Engineer: What is the target, and where does the binder sit?

Analyst: It is a DUF4325 domain-containing protein from Bacteroidales, possibly just one domain of it. The binder, a nanobody, covers a patch of strands, loops and neighbouring helices.

Engineer: The target sequence is: MCSINIQTLLEGKTYPQAGAELYDILVQKMDEPKIVLDMTGVSILPSMFLNMSIGKFIDNYGVDVLRSKISFHKISVSQAQRIKDYVQKYSALS

The starting nanobody, numbered sequentially rather than by an antibody scheme, is: QVQLQESGGGLVQAGGSLRLSCAVSGSTISLYSMDWYRQAPGKQRELVASLLSSGSTNYADSVKGRFTITRDNAKNTVYLQMNSLKPEDTAVYYCHADYFSLEGDPLYHHYWGQGTQVTVSS

The two are predicted to dock like this:
Amino acid sequence: MCSINIQTLLEGKTYPQAGAELYDILVQKMDEPKIVLDMTGVSILPSMFLNMSIGKFIDNYGVDVLRSKISFHKISVSQAQRIKDYVQKYSALS
Amino acid sequence: QVQLQESGGGLVQAGGSLRLSCAVSGSTISLYSMDWYRQAPGKQRELVASLLSSGSTNYADSVKGRFTITRDNAKNTVYLQMNSLKPEDTAVYYCHADYFSLEGDPLYHHYWGQGTQVTVSS
Repeated sequence: MCSINIQTLLEGKTYPQAGAELYDILVQKMDEPKIVLDMTGVSILPSMFLNMSIGKFIDNYGVDVLRSKISFHKISVSQAQRIKDYVQKYSALS
Repeated sequence: QVQLQESGGGLVQAGGSLRLSCAVSGSTISLYSMDWYRQAPGKQRELVASLLSSGSTNYADSVKGRFTITRDNAKNTVYLQMNSLKPEDTAVYYCHADYFSLEGDPLYHHYWGQGTQVTVSS
């Protein structure tokens, strides 16, 4: 099980840059049975971040792989709902 | 049916130590971020320590170097070792678990214990 600290990932970067970095880490860690996103101290993540990270992952590997691979700790209710809604959009397209 | 049950609280002199336990039933703790919060009278509940399933830990600045969060997955239990206790550590301590998954129903899992009182006398 692998953990990625999102607040640290965001430091000194624009949202598209951080999103692209997260995507690269997810691909690099594809062999891990689970990848946990640590949302400690993280506010609402905008679409620019999600598109470059989660969206790109869905485009290249599929929504079922995303759902099985990624989970979250310390996520706010509002951000969890946004991510749920975001991912459900892609499950409707598949 | 996930239940969190704290124990180990009590009255202790300043400078003393206590070890809190949080026993979890109904699910395995390996899936969750396991946390300790505390609430002093008239104050808001505050995060004290977190232990992520990866083994990563976070501590409030007020307790760094004095408190240690650990877990025993075989016993499905999380511990808070509290050393060098101060009167300002007096509070009800709550065990908390959270886990958000993109797979399954429900997707969002979070649970609170009922709390255990810690009182530190000067």

How do they meet?

Analyst: All structures and effects on binding here are computed, not measured. CDR1 reaches target H73 and K74, while CDR2 covers target M1, S3, D38 and H73. CDR3 lies along the target's S71 to I75 stretch and the nearby helices.

Engineer: The first round changes the nanobody's CDR3 with L102Y. What does the leucine do?

Analyst: It rests against target L66, R67, F72 and V87, and its backbone hydrogen-bonds to R67. With tyrosine, computed binding goes down and no reliable pose emerges. The larger, polar-tipped ring may not fit this mostly hydrophobic spot.

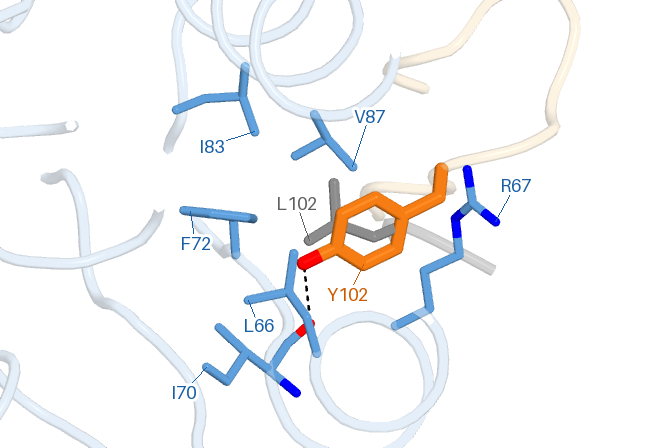
L102Y near target L66, R67, F72 and V87, with the old side chain gray, the new one orange and target residues blue. Each close-up shows one of several predicted models, with close polar atoms joined by dashes; the discussion ignores those that don't recur across predictions.

Engineer: What about S53W with Y99T?

Analyst: S53 in CDR2 touches target M1, and Y99 in CDR3 leans on target S71. Computed binding goes down sharply, leaving the pose uncertain. Tryptophan may crowd the site, or threonine may give up useful packing. We keep the starting design.

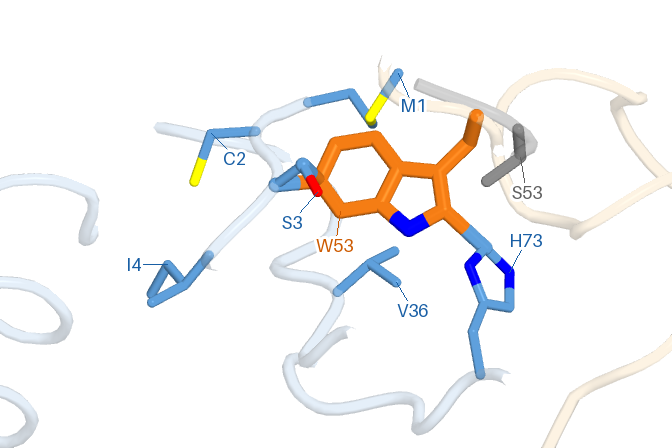
S53W beside target M1, V36 and H73.

Engineer: And P106T with Y108V, both in CDR3?

Analyst: P106 has no lasting contact, while Y108 hydrogen-bonds to the backbone of target I75 and touches V77. Computed binding goes up, making this the best design so far. T106 packs against target K84 and hydrogen-bonds to it through both backbone and side chain. V108 keeps only the V77 contact, and CDR2 gains hydrogen bonds to target S3. Threonine's polar groups plausibly help, but the two changes share the credit.

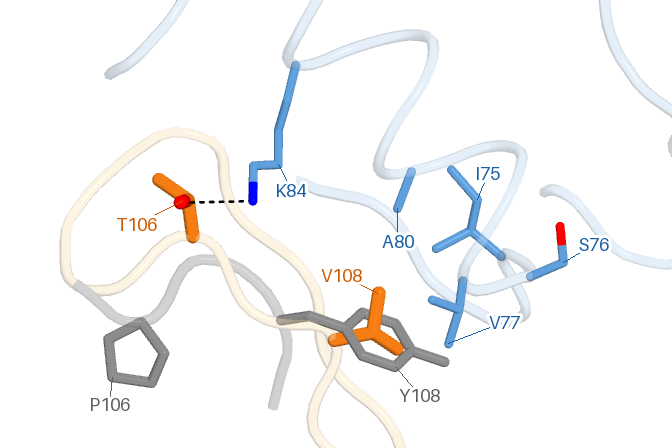
Y108V and P106T near target I75, V77 and K84.

Engineer: On that design, what do D98L and L102D do?

Analyst: D98 in CDR3 forms a salt bridge with target K74 and hydrogen-bonds to its backbone. L102 now lies against target R67, I70, F72 and K84. Computed binding goes down steeply, with no dependable pose. Removing a charge partner and putting a charge beside hydrophobic residues could each be costly.

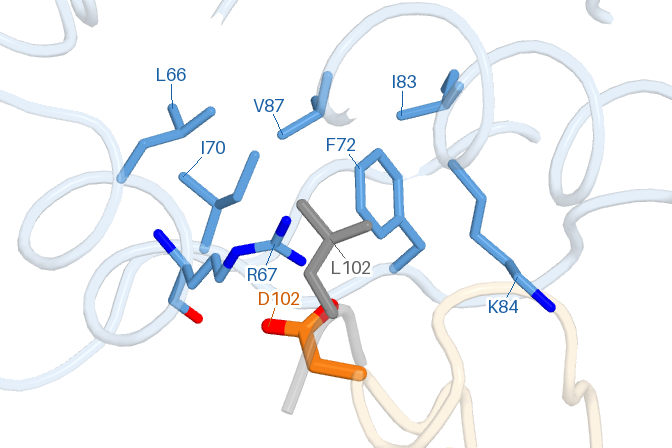
L102D, laid onto the earlier design's pose, near target R67, I70, F72 and K84.

Engineer: How about H110M, late in CDR3?

Analyst: The histidine only grazes target I75. Here computed binding goes up, so M110 joins the best design so far. Methionine merely brushes target V77, and F100 and L102 lose touch with target K84, so the contacts don't explain the gain.

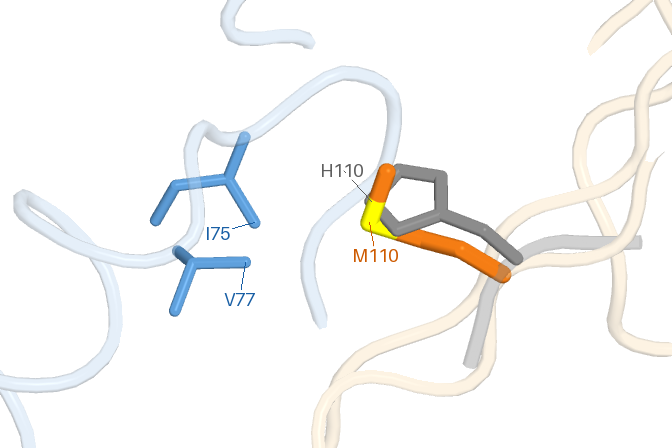
H110M near target I75 and V77.

Engineer: What happens with S33T and E103S?

Analyst: S33 in CDR1 sits against target H73 and hydrogen-bonds to it through the backbone. E103 in CDR3 forms a salt bridge with target K34 and touches R67 and S68. The pair makes computed binding go down a long way, and no pose is trustworthy. Threonine's extra methyl may crowd H73, while serine cannot keep the salt bridge.

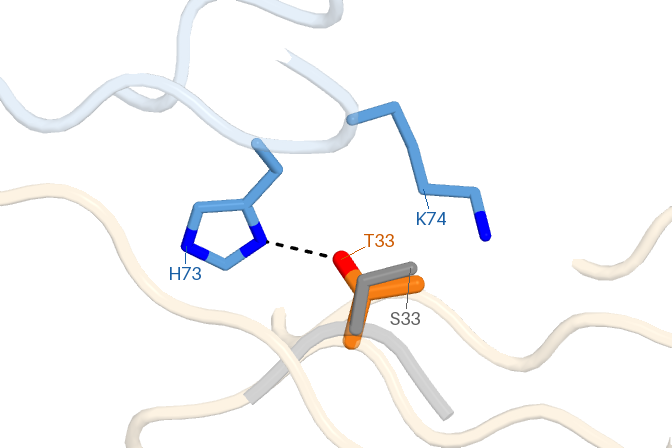
S33T beside target H73 and K74.

Engineer: Take D98Y with T106A.

Analyst: D98 holds target K74, and T106 hydrogen-bonds to target K84. Computed binding goes down heavily, without a convincing pose. Polar contacts to two lysines are at stake together, which may be the reason.

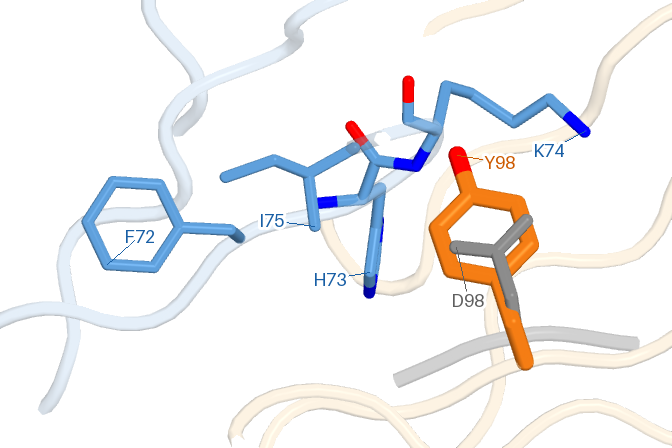
D98Y, laid onto the earlier design's pose, near target H73, K74 and I75.

Engineer: And D98G with S101M?

Analyst: D98 has that same K74 salt bridge, while S101 in CDR3 skims target R67, I70 and S71. Again computed binding goes down greatly and the pose is unresolved. All three D98 replacements remove the charge, which suggests it matters, though each comes with another change.

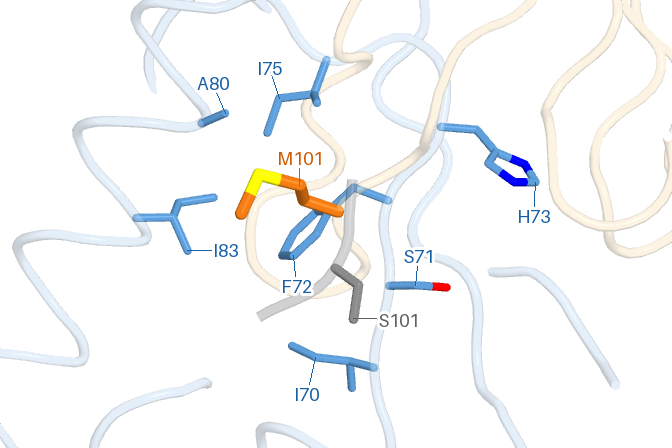
S101M, laid onto the earlier design's pose, near target I70, S71 and F72.

Engineer: What if E103S comes with V108F?

Analyst: E103 pairs with target K34, and V108 now lightly touches target I75, V77 and A80. Computed binding goes down. F108 packs against V77 and A80, but S103 retains only R67, and T106 leaves target K84. The added packing apparently cannot offset the lost polar contacts. A pose survives with E103S here, hinting that S33T contributes to the earlier collapse.

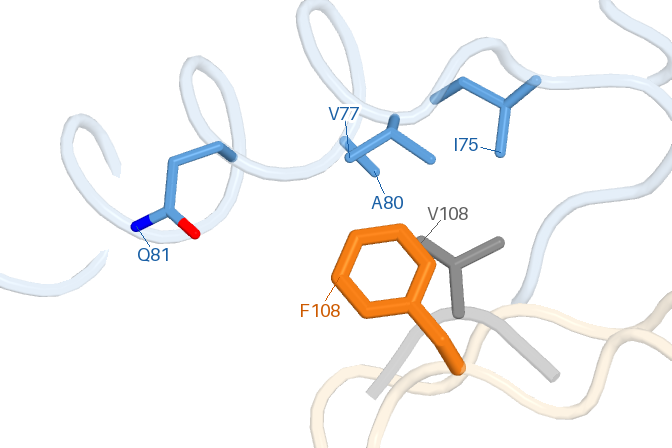
V108F near target I75, V77 and A80.

Engineer: In CDR2, how do L52I and N58R fare?

Analyst: L52 lies against target D38 and H73, and N58 is just within reach of target D38 and T40. With both changes, computed binding goes down. R58 gains a salt bridge to D38 and a hydrogen bond to T40, but I52 loses its D38 contact. The branched isoleucine may fit less well, though arginine could also carry a cost.

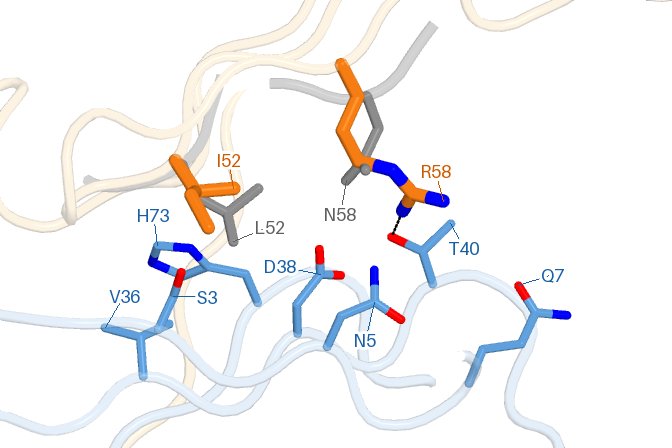
L52I and N58R near target D38, T40 and H73.

Engineer: What about S54G?

Analyst: This CDR2 serine touches target C2 and hydrogen-bonds to S3. Computed binding goes down. Glycine makes no stable contact, so the small polar side chain probably helps secure this edge of the site.

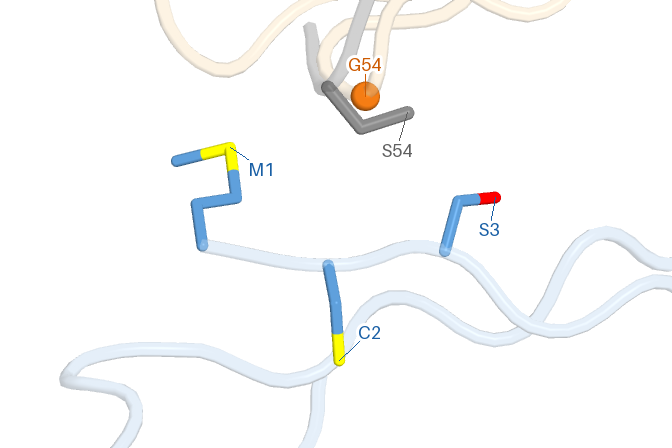
S54G beside target M1, C2 and S3.

Engineer: And Y32L with F100M?

Analyst: Y32 in CDR1 grazes target H73. F100 in CDR3 makes a backbone-to-backbone hydrogen bond with target F72 and nestles against F72, I75 and A80. Computed binding goes down by a wide margin. L32 still grazes H73, and M100 keeps the old contacts while adding target I83 and K84. However, the nanobody's S33 and Y37 lose hydrogen bonds to target H73 and K74. Either ring might help position the loops.

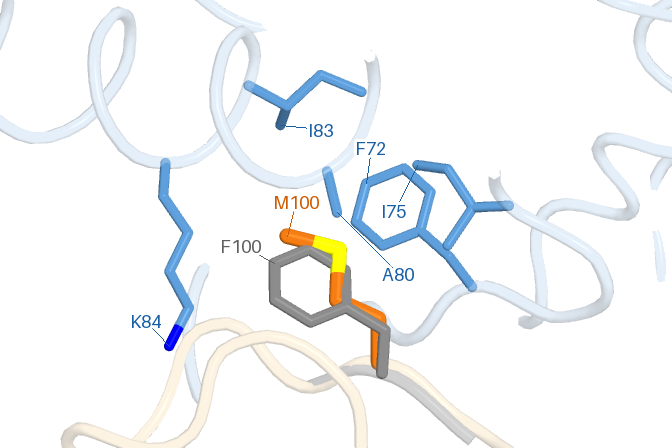
F100M among target F72, I75, A80, I83 and K84.

Engineer: What does S53N do?

Analyst: S53 now makes only faint contact with target M1, V36 and H73. Computed binding goes down markedly. Asparagine presses against M1 and H73, while neighbouring S54 loses its hydrogen bond to target S3. Taken with S53W, this suggests little room beyond a serine.

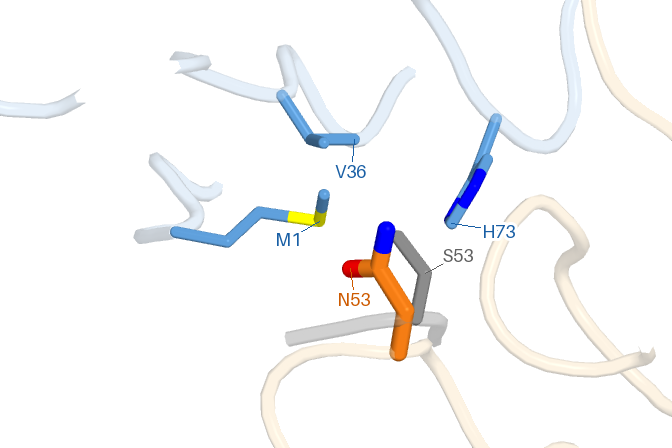
S53N near target M1, V36 and H73.

Engineer: How about D35T?

Analyst: D35, in CDR1, packs against target K74 and forms a salt bridge with it. With threonine, computed binding goes down. A hydrogen bond to K74 remains, but a neutral hydroxyl seems a poorer partner for lysine than a carboxylate.

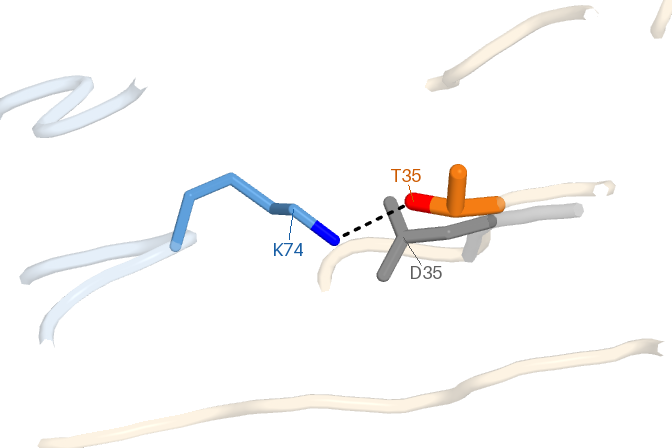
D35T beside target K74.

Engineer: Consider Y32V with L52F.

Analyst: Y32 brushes target H73, and L52 rests on H73 and D38. Computed binding goes down severely, and no credible pose remains. Phenylalanine may be too bulky there, or Y32 may support CDR1. Both positions have now been changed twice with losses, but never alone.

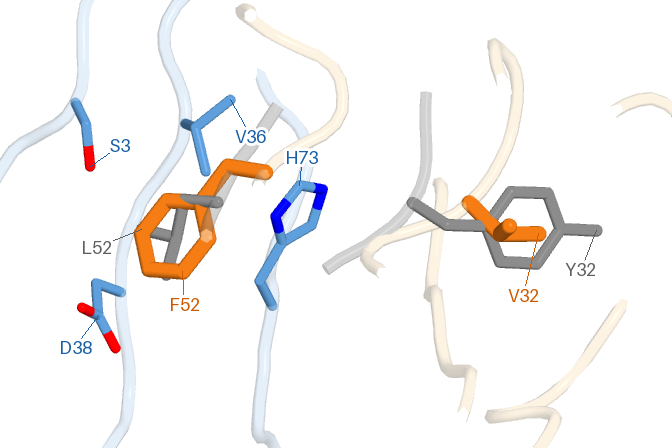
L52F and Y32V near target V36, D38 and H73.

Engineer: And F100L on its own?

Analyst: The ring sits against target F72, I75 and A80, with the backbone bonded to F72. Without it, computed binding goes down sharply. Leucine keeps those contacts, yet S54 loses its hydrogen bond to target S3, and T106 lets go of target K84. Since methionine also accompanies a large drop, the ring's shape probably matters beyond its being hydrophobic.

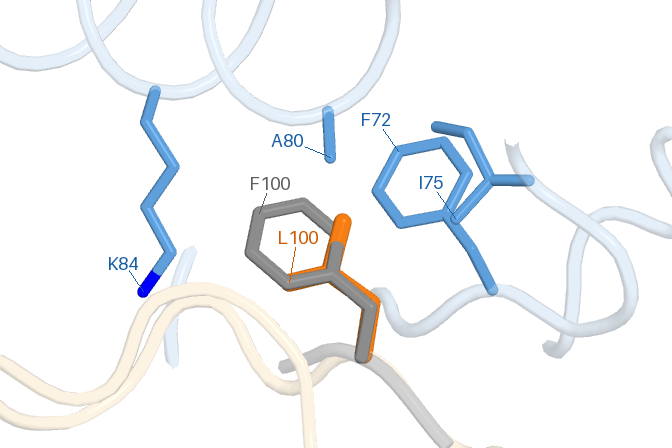
F100L among target F72, I75, A80 and K84.

Engineer: What about D105T in CDR3?

Analyst: The aspartate has no persistent target contact. Computed binding goes down. Threonine has none either, but the hydrogen bonds from S54 to target S3 and from T106 to target K84 disappear. The effect may be indirect, through the loop's shape.

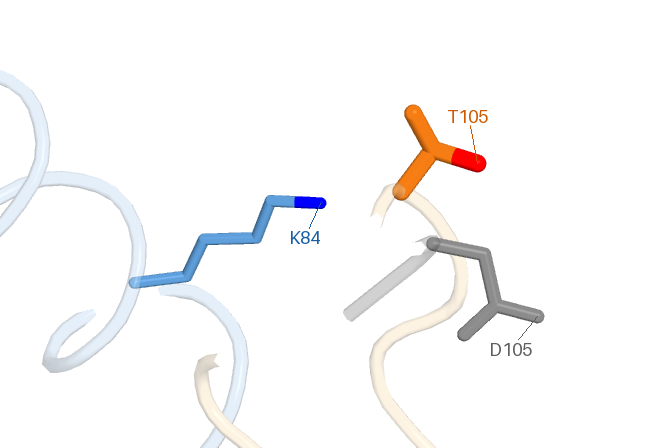
D105T near target K84.

Engineer: How do S56Q and N58Q fare in CDR2?

Analyst: S56 scarcely reaches target S3, and N58 skims target D38 and T40. Computed binding goes up, and both changes are kept. Q56 hydrogen-bonds to S3 and Q58 to D38, so the longer amides probably span the gaps, though neither is tested alone. Hydrogen bonds also shift nearby: S33 and S50 gain them to target K74 and S53 to H73, while L31 and S33 lose theirs to H73 and Y37 to K74.

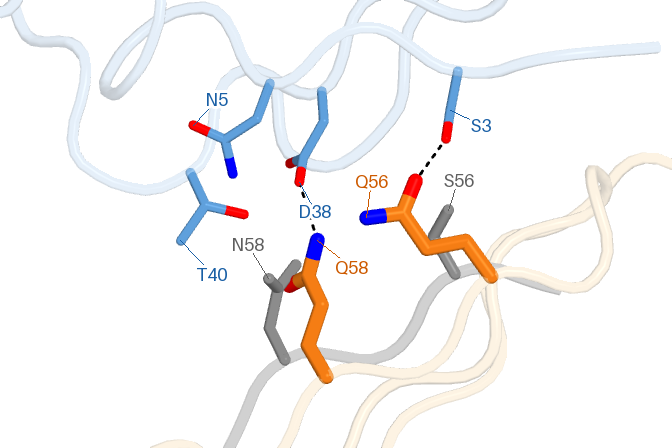
N58Q and S56Q near target S3, N5, D38 and T40.

Engineer: Which design is best overall?

Analyst: The one carrying S56Q, N58Q, P106T, Y108V and H110M. Its computed binding is far above that of the start, although the predicted interface is only moderately confident.

Its sequence is: QVQLQESGGGLVQAGGSLRLSCAVSGSTISLYSMDWYRQAPGKQRELVASLLSSGQTQYADSVKGRFTITRDNAKNTVYLQMNSLKPEDTAVYYCHADYFSLEGDTLVHMYWGQGTQVTVSS

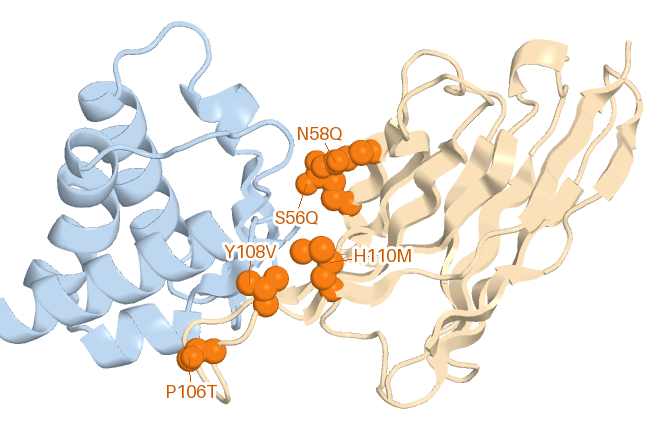
The whole final complex, with the target pale blue, the binder pale orange and side chains that differ from the start as orange spheres.

Engineer: So what does this target want from a binder?

Analyst: The predictions favor a hydrophobic anchor with polar contacts around it. The nanobody's F100 supplies an aromatic ring against target F72, I75 and A80, plus a backbone bond to F72, and L102 adds an aliphatic side chain beside it. Target K74 favors acidic partners: D35 most clearly, and probably D98. On evidence from paired changes, E103 suits target K34, T106 suits target K84, and a compact V108 is enough beside target V77.

In CDR2, the predictions favor small serines at 53 and 54, leucine at 52, and glutamines at 56 and 58 reaching target S3 and D38. M110 and D105 are favored too, despite little direct contact.

They argue against enlarging S53, stripping S54 to glycine, replacing F100 with leucine or methionine, putting tyrosine or a charge at 102, and removing the acids near K74. Added contacts are no guide by themselves, since several designs gain some while their computed binding goes down.